How does a binder grip an oily patch that is ringed with charges? That is the problem posed by this site on an endonuclease/exonuclease/phosphatase domain-containing protein, where a helix displays leucine and phenylalanine among acidic and basic side chains.

Target sequence: MSNLKKILLSLMICGATVSWAKEFKIMTYNIYGGRLTDGQKLGESIKPYGPDFVSLQEVDKFTKRSNFRDITSDIAKVLGYDYYFFKKSRDYDGGEYGISFISKYPLEKIYTYELPSEGVEKRQLIVAELSKKTFGKKVLVMNTHLDFKQQIKPEEMESLDLLTKFFDKDDIKFLSGDFNFLPTTKYYEEITKDWRDTYMESNASGVRTLSDPRIDYIFGSQSKKWKVKSSYFINDATQDWTKLSDHLPYMTILDIK

Starting nanobody: EVQLVESGGGVVQPGGSLRLSCAASGFTFSEYEMSWVRQAPGKGPEWVSSISKSGFFALYADSVKGRFTISRDNSKNTLYLQMNSLRPEDTALYYCARDVYVVSGFGSSVYAEHSSQGTLVTVSS

Predicted starting complex, target first:
Amino acid sequence: MSNLKKILLSLMICGATVSWAKEFKIMTYNIYGGRLTDGQKLGESIKPYGPDFVSLQEVDKFTKRSNFRDITSDIAKVLGYDYYFFKKSRDYDGGEYGISFISKYPLEKIYTYELPSEGVEKRQLIVAELSKKTFGKKVLVMNTHLDFKQQIKPEEMESLDLLTKFFDKDDIKFLSGDFNFLPTTKYYEEITKDWRDTYMESNASGVRTLSDPRIDYIFGSQSKKWKVKSSYFINDATQDWTKLSDHLPYMTILDIK
Amino acid sequence: EVQLVESGGGVVQPGGSLRLSCAASGFTFSEYEMSWVRQAPGKGPEWVSSISKSGFFALYADSVKGRFTISRDNSKNTLYLQMNSLRPEDTALYYCARDVYVVSGFGSSVYAEHSSQGTLVTVSS
């Protein structure tokens, strides 16, 4: 520890840099359309946990029930982040309803794909490609909100498998969102053949916060270039988190190597 | 050993149609996503279309969307590409491939672990 800090400081003084594993904090949060609160309060509630990237589901944009607010933008402003994106899943209540993300770090590209969908809500996969300057390599963070209806789930799962393989197999990829399936399902068994569940890779050092049901995940690609430091659902005594949403935020803290 | 053998190429007039086939052997076909990739003279490979394992979901390059249809018959271990409303810019060597990946950004370069030799499609008057 102290010797490594001395070496790093010496290299910086001489104009050389030594690259270390860099921490990356990802949160996924289904915010229930902001029906129980607003973007200001949601932003203030999550800010102390310091997420670098936030994937949001059930996001209102300019709806009457949100007082015509852009909830994604409001949360981003509270976090102090300039990079965010909203994808519409349907028209709703005089505005739009969908999924979004917010990033501390600059984006190189944004990709959007419509998944197999039933009814008026078009299910989406959105992908943020971070600038290589952030981690010295390509990192992708993906957000989805799968249907709770079982009859469309097989098509959604096959589409996710195909779409996510469309990126370089060696890229560092994180697939986050509300998947609407439990860890006991065949869908979880299927996805974890190719994806690492950050919750299950958490440090076993202490209490895990369990969401009941656990249907919100952050999965990571098969790669030795990253590891989980810790993961948890946020449900501490700082407030009544059930006043914010019917879901808890899920956060994973990663080292990018 | 993985083998992919395509057929159905040929010369066709603009606005015409062709159907490409790709016979697969040496692996469990239904366990793999499949793709068509093309390479025009003097250009790098271009991803055309991909289809999921059971065929429930397909993706298309913007340049072919609405004109081309990918399909598969898992009982016959065969992949298909129906090409309609063909244009001169569709002239290329067409490959079927297993496990296609994007290399330099989405859609700009492709990588395949296994691919066929290619069948030539020429669209000219």
């Amino acid at each position: 520890m102290s010797n490594l800090k001395k070496i790093l400081l010496s290299l910086m003084i001489c104009g050389a840099t030594v690259s270390w594993a860099k921490e990356f904090k990802i949160m996924t949060y289904n915010i229930y359309g902001g029906r129980l609160t607003d973007g200001q309060k949601l932003g203030e509630s999550i800010k102390p946990y310091g997420p670098d990237f936030v994937s949001l589901q059930e996001v209102d944009k300019f709806t009457k029930r949100s007082n015509f607010r852009d909830i994604t933008s409001d949360i981003a402003k509270v976090l102090g982040y300039d990079y965010y994106f909203f994808k519409k899943s349907r028209d709703y209540d005089g505005g739009e309803y969908g999924i979004s993300f917010i990033s501390k770090y600059p984006l190189e590209k944004i990709y959007t794909y419509e998944l197999p969908s039933e009814g008026v809500e078009k299910r989406q996969l959105i992908v943020a490609e971070l600038s290589k300057k952030t981690f010295g390599k390509k990192v992708l963070v993906m957000n989805t909100h799968l249907d709770f209806k079982q009859q469309i789930k097989p098509e959604e799962m096959e589409s996710l498998d195909l779409l996510t393989k469309f990126f370089d197999k060696d890229d560092i990829k994180f697939l986050s969102g509300d998947f609407n399936f439990l860890p006991t399902t065949k869908y979880y068994e299927e996805i974890t053949k190719d994806w690492r569940d950050t919750y299950m890779e958490s440090n076993a050092s202490g209490v895990r916060t369990l969401s009941d049901p656990r249907i919100d995940y952050i999965f990571g690609s098969q790669s030795k270039k990253w590891k989980v430091k810790s993961s948890y659902f946020i449900n501490d005594a700082t407030q009544d988190w059930t006043k914010l949403s019917d879901h808890l935020p899920y956060m994973t803290i990663l080292d990018i190597k | 050993e993985v083998q992919l053998v395509e057929s159905g190429g040929g010369v066709v007039q603009p606005g015409g149609s062709l159907r490409l086939s790709c016979a697969a052997s040496g692996f469990t076909f239904s366990e793999y996503e499949m793709s068509w990739v093309r390479q025009a003279p003097g250009k790098g490979p271009e991803w055309v279309s991909s289809i999921s394992k059971s065929g429930f979901f397909a993706l298309y390059a913007d340049s072919v969307k609405g004109r081309f249809t990918i399909s598969r018959d898992n009982s016959k271990n065969t992949l298909y590409l129906q090409m309609n409303s063909l244009r001169p810019e569709d002239t290329a060597l067409y490959y079927c491939a297993r496990d296609v990946y994007v290399v330099s950004g989405f859609g700009s370069s492709v990588y395949a672990e296994h691919s066929s030799q290619g069948t030539l499609v020429t669209v000219s008057s």

Every structure and outcome here comes from computation, and none has been checked at the bench. Residues are numbered sequentially along each chain, not by an antibody scheme.

In the starting model, the binder's second complementarity-determining region (CDR2) lies along target E155 to L163, while CDR3 reaches target F166 and its neighbours.

## Mutant 1: G55K

Q: Binder G55, in CDR2, just grazes target E158. What is the binding consequence of G55K?

A: Decline, and the predicted drop is large. The model finds no reliable placement for the mutant. The loop may need glycine's small size or backbone freedom. The starting design remains the running best.

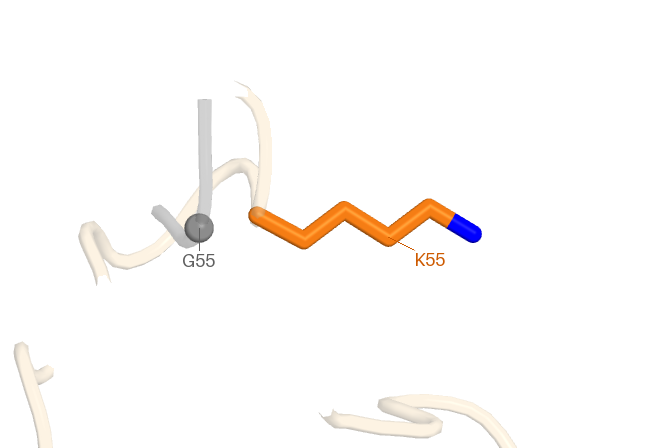
G55K is shown with the old side chain gray and the new one orange; target residues are blue in close-ups, but none is near enough to appear here. These views use one predicted model apiece and draw its polar contacts as dashes; only those that persist from model to model count as bonds in the text.

## Mutant 2: E33I

Q: Binder E33, in CDR1, rests against target D161, L162 and K165. It forms a salt bridge with K165 and a hydrogen bond to the L162 backbone, but shares D161's negative charge. How does E33I compare with the running best?

A: It probably matches it. Isoleucine keeps the packing against D161 and L162 without the polar links. Relief from repulsion may offset the lost salt bridge. The swap is not kept.

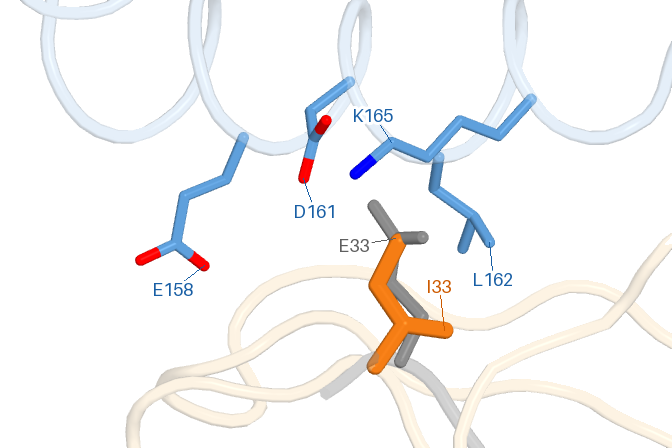
E33I is shown with target E158, D161, L162 and K165.

## Mutant 3: F56Y/V102F/S109D

Q: Binder F56 lies against target E155 and E158. In CDR3, V102 touches target F166 and makes backbone hydrogen bonds with F166 and D168, while S109 has no lasting target contact. What would you expect F56Y/V102F/S109D to do to binding, if anything?

A: Probably strengthen it. Y56 retains E155, F102 meets F166 without those backbone bonds, and D109 still has no steady partner. Aromatic packing against F166 is a plausible gain, but this mutant cannot separate the three swaps. All enter the running best.

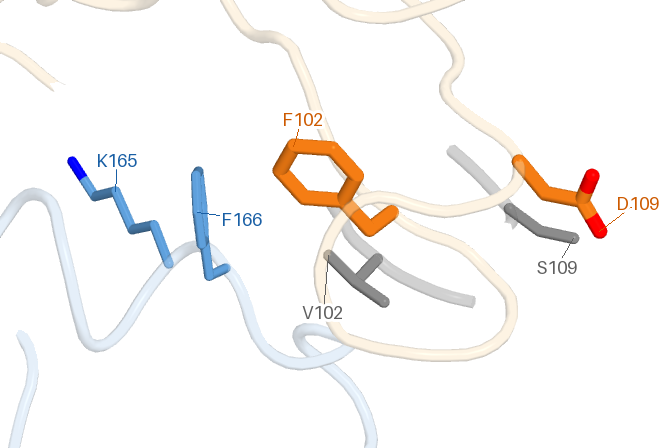
V102F and S109D are shown with target K165 and F166.

## Mutant 4: E33T/F57Y/F102V

Q: Binder E33 pairs with target K165, F57 in CDR2 covers target P116, S159, L162 and L163, and F102 meets target F166. Does E33T/F57Y/F102V leave binding better or worse than the running best?

A: Much worse, by prediction, and no convincing complex emerges. A lost salt bridge, a hydroxyl in oily surroundings and reduced packing on F166 could each contribute. None of these swaps is kept.

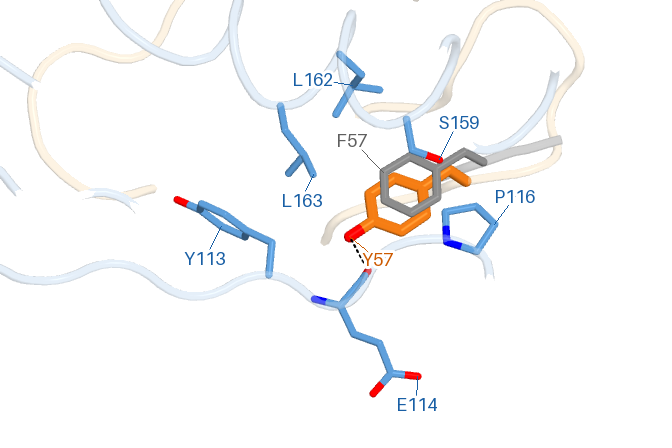
F57Y is shown with target Y113, E114, P116, S159, L162 and L163.

## Mutant 5: F57L

Q: The ring of binder F57 spans target P116, S159, L162 and L163. True or false: F57L would boost affinity?

A: False; predicted affinity stays about level. Leucine reaches only S159 and L162, and the binder shifts. Its Y56 now meets target P116 and its S104 hydrogen-bonds to target D168, while its S50 leaves L162. The new contacts may compensate for the smaller side chain. F57 stays.

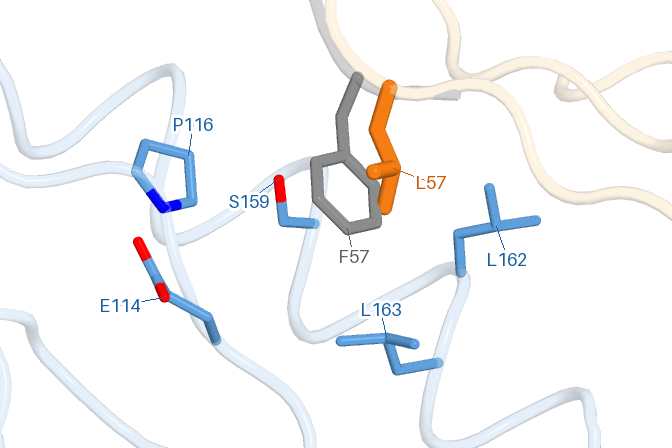
F57L is shown with target E114, P116, S159, L162 and L163.

## Mutant 6: F57S

Q: Binder F57 still sits on the largely nonpolar patch around target P116 and L162. Which word fits binding with F57S: stronger or weaker?

A: Weaker, by a wide predicted margin, with no dependable binding arrangement. Since leucine is tolerated, serine is probably too small and polar to cover this patch. The running best stands.

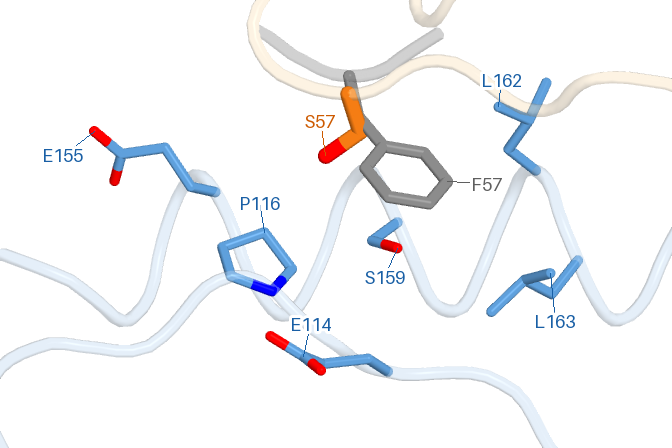
F57S is shown with target E114, P116, E155, S159, L162 and L163.

## Mutant 7: Y56N

Q: Binder Y56, in CDR2, leans on target E155. What verdict describes the effect of Y56N on binding?

A: Improvement, the model predicts. Asparagine only brushes E155 and E158, but the binder resettles. Its K53 regains a salt bridge with target D161, despite approaching the like-charged target K165, and its V100 reaches target F166. Removing the ring may allow a better overall fit. N56 joins the running best.

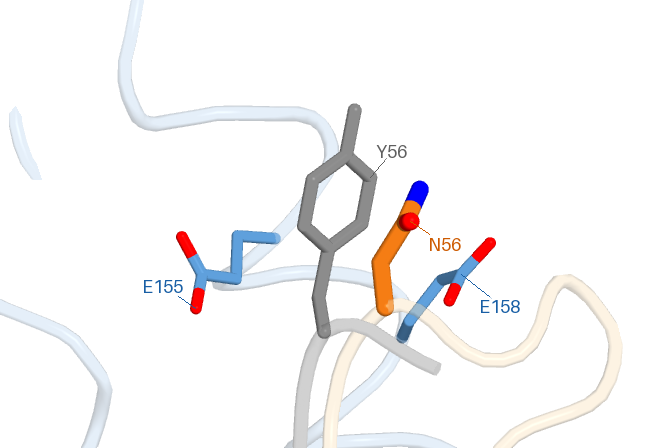
Y56N is shown with target E155 and E158.

## Mutant 8: S104D

Q: Binder S104, in CDR3, has a backbone hydrogen bond with target K109. How does S104D fare against the running best?

A: It probably outperforms it. Aspartate makes only glancing contact with target K109 and Y111, while binder N56 settles against target E158. Attraction to the lysine could help, but no salt bridge appears, so the contacts leave the gain partly unexplained. D104 is carried forward.

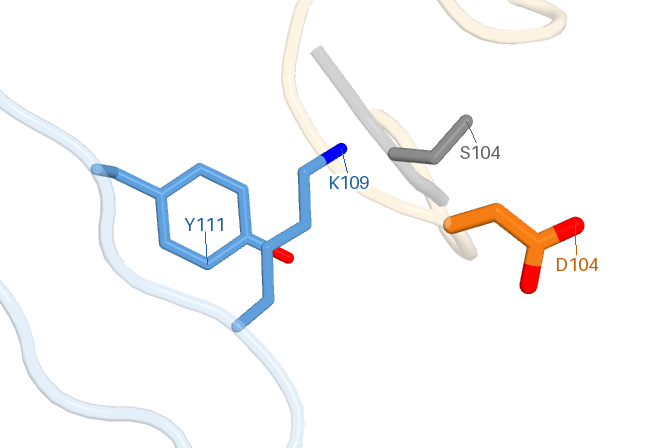
S104D is shown with target K109 and Y111.

## Mutant 9: S54R

Q: Binder S54, in CDR2, hydrogen-bonds to target E158 through both backbone and side chain. What, if anything, would you expect S54R to do to binding strength?

A: Probably weaken it. Arginine lies against E158 and forms salt bridges with target E158 and E190, but serine's hydrogen bonds disappear. Charge pairs made by a long, flexible side chain may be worth less than those closely fitted bonds. S54 stays.

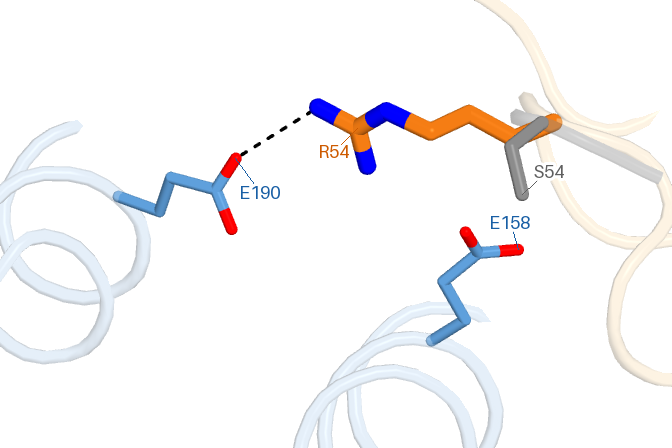
S54R is shown with target E158 and E190.

## Mutant 10: F102V

Q: Binder F102 now both presses against target F166 and shares a backbone hydrogen bond with it. Does F102V leave binding better or worse than the running best?

A: Far worse, according to the model. Valine still touches F166, but the hydrogen bond goes and the binder moves: its S50, K53 and N56 draw away from target F166, K165 and E158, respectively. This isolated reversal suggests that the ring helps seat the whole interface, and that it contributed in mutant 3. F102 is retained.

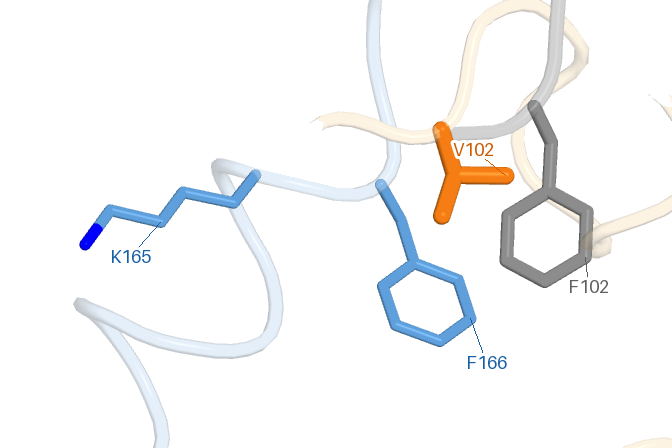
F102V is shown with target K165 and F166.

## Mutant 11: E33W

Q: Binder E33 sits against target D161 and L162 and pairs with target K165. True or false: E33W would raise affinity?

A: False; predicted affinity falls sharply, and the binder cannot be placed with confidence. Isoleucine is tolerated without the salt bridge, so tryptophan's bulk is a likelier cause than the lost charge. E33 remains.

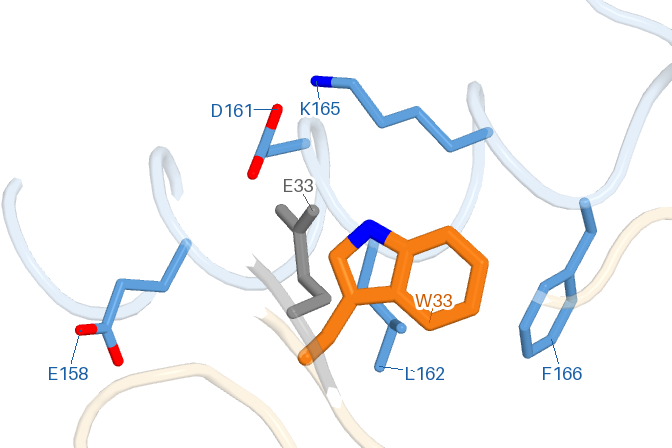
E33W is shown with target E158, D161, L162, K165 and F166.

## Mutant 12: G55K

Q: Binder G55 still skims target E158, though its neighbour is now N56. In this setting, is binding with G55K stronger or weaker?

A: Weaker, and again the predicted loss is large. This time lysine is modelled in faint contact with E158, much like glycine, so contacts do not explain the result. Strain in the loop remains a possibility. Glycine stays.

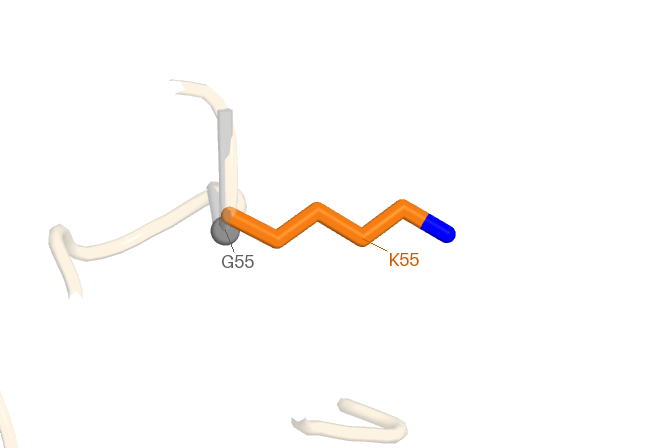
G55K is shown with no target residue near enough to be drawn.

## Mutant 13: F57N

Q: Binder F57 now rests on target P116, S159 and L162. What does F57N mean for binding?

A: Decline, predicted to be steep. No trustworthy complex is found. Like serine, asparagine probably cannot supply the nonpolar cover that phenylalanine or leucine gives. The running best is unchanged.

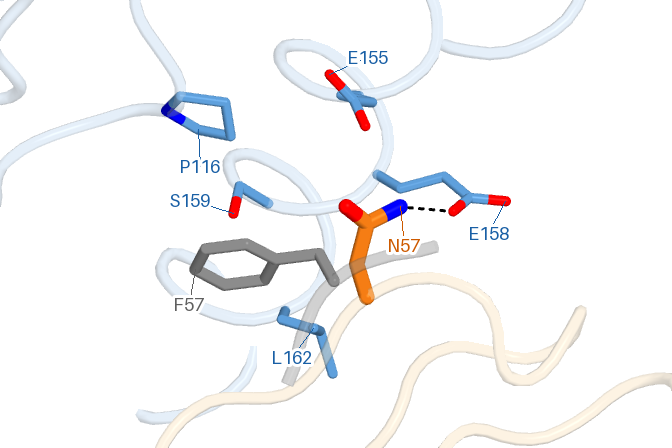
F57N is shown with target P116, E155, E158, S159 and L162.

## Mutant 14: S50T

Q: Binder S50, at the base of CDR2, nestles against target L162 and F166. How does S50T measure up to the running best?

A: It probably underperforms it by a long way. The model offers no secure arrangement to inspect, but threonine's extra methyl group may crowd a tight space. The swap is dropped.

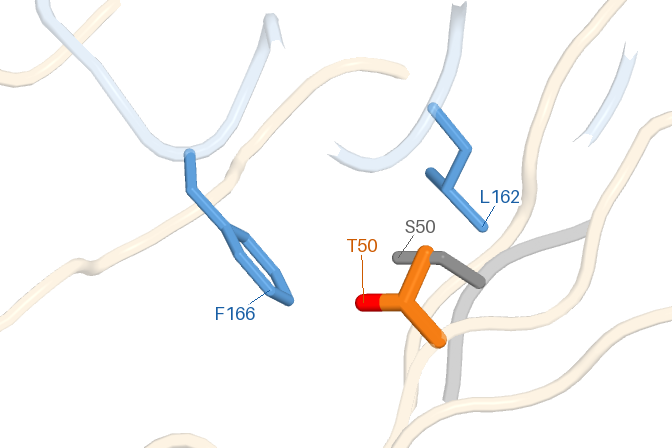
S50T is shown with target L162 and F166.

## What the target wants

The best design overall is mutant 8, which differs from the start by F56N/V102F/S104D/S109D. It is predicted to bind far better than the starting nanobody, and its interface is modelled with confidence.

Final sequence: EVQLVESGGGVVQPGGSLRLSCAASGFTFSEYEMSWVRQAPGKGPEWVSSISKSGNFALYADSVKGRFTISRDNSKNTLYLQMNSLRPEDTALYYCARDVYFVDGFGSDVYAEHSSQGTLVTVSS

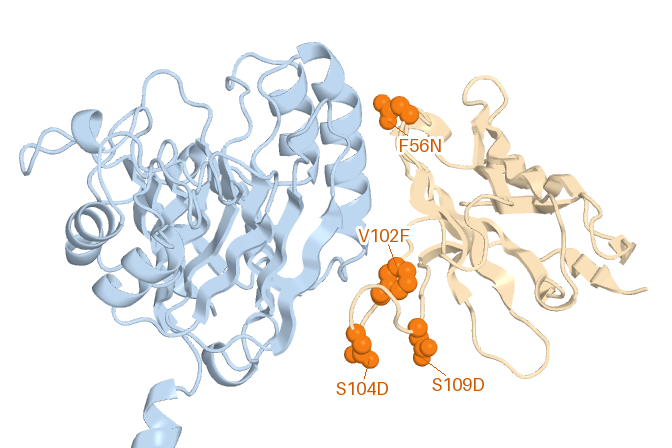
The whole final complex is shown with the target pale blue, the binder pale orange and the side chains that differ from the start as orange spheres.

The predictions favor nonpolar cover for target L162 and F166. Binder position 57 suits phenylalanine or leucine, while position 102 prefers phenylalanine to valine. Binder W47, L59, V100, Y101 and F106 also surround F166, though none of them is varied here.

At the charged rim, the predictions favor compact polar residues: binder S52 and S54 hydrogen-bonding to target E158, asparagine at 56, and aspartate at 104 near target K109. Binder K53 and E33 pair with target D161 and K165, although isoleucine serves about equally at 33. Binder D109 has no demonstrated role of its own.

They also favor keeping serine at binder position 50 and glycine at 55, and avoiding tryptophan at 33, arginine at 54 and small polar side chains at 57.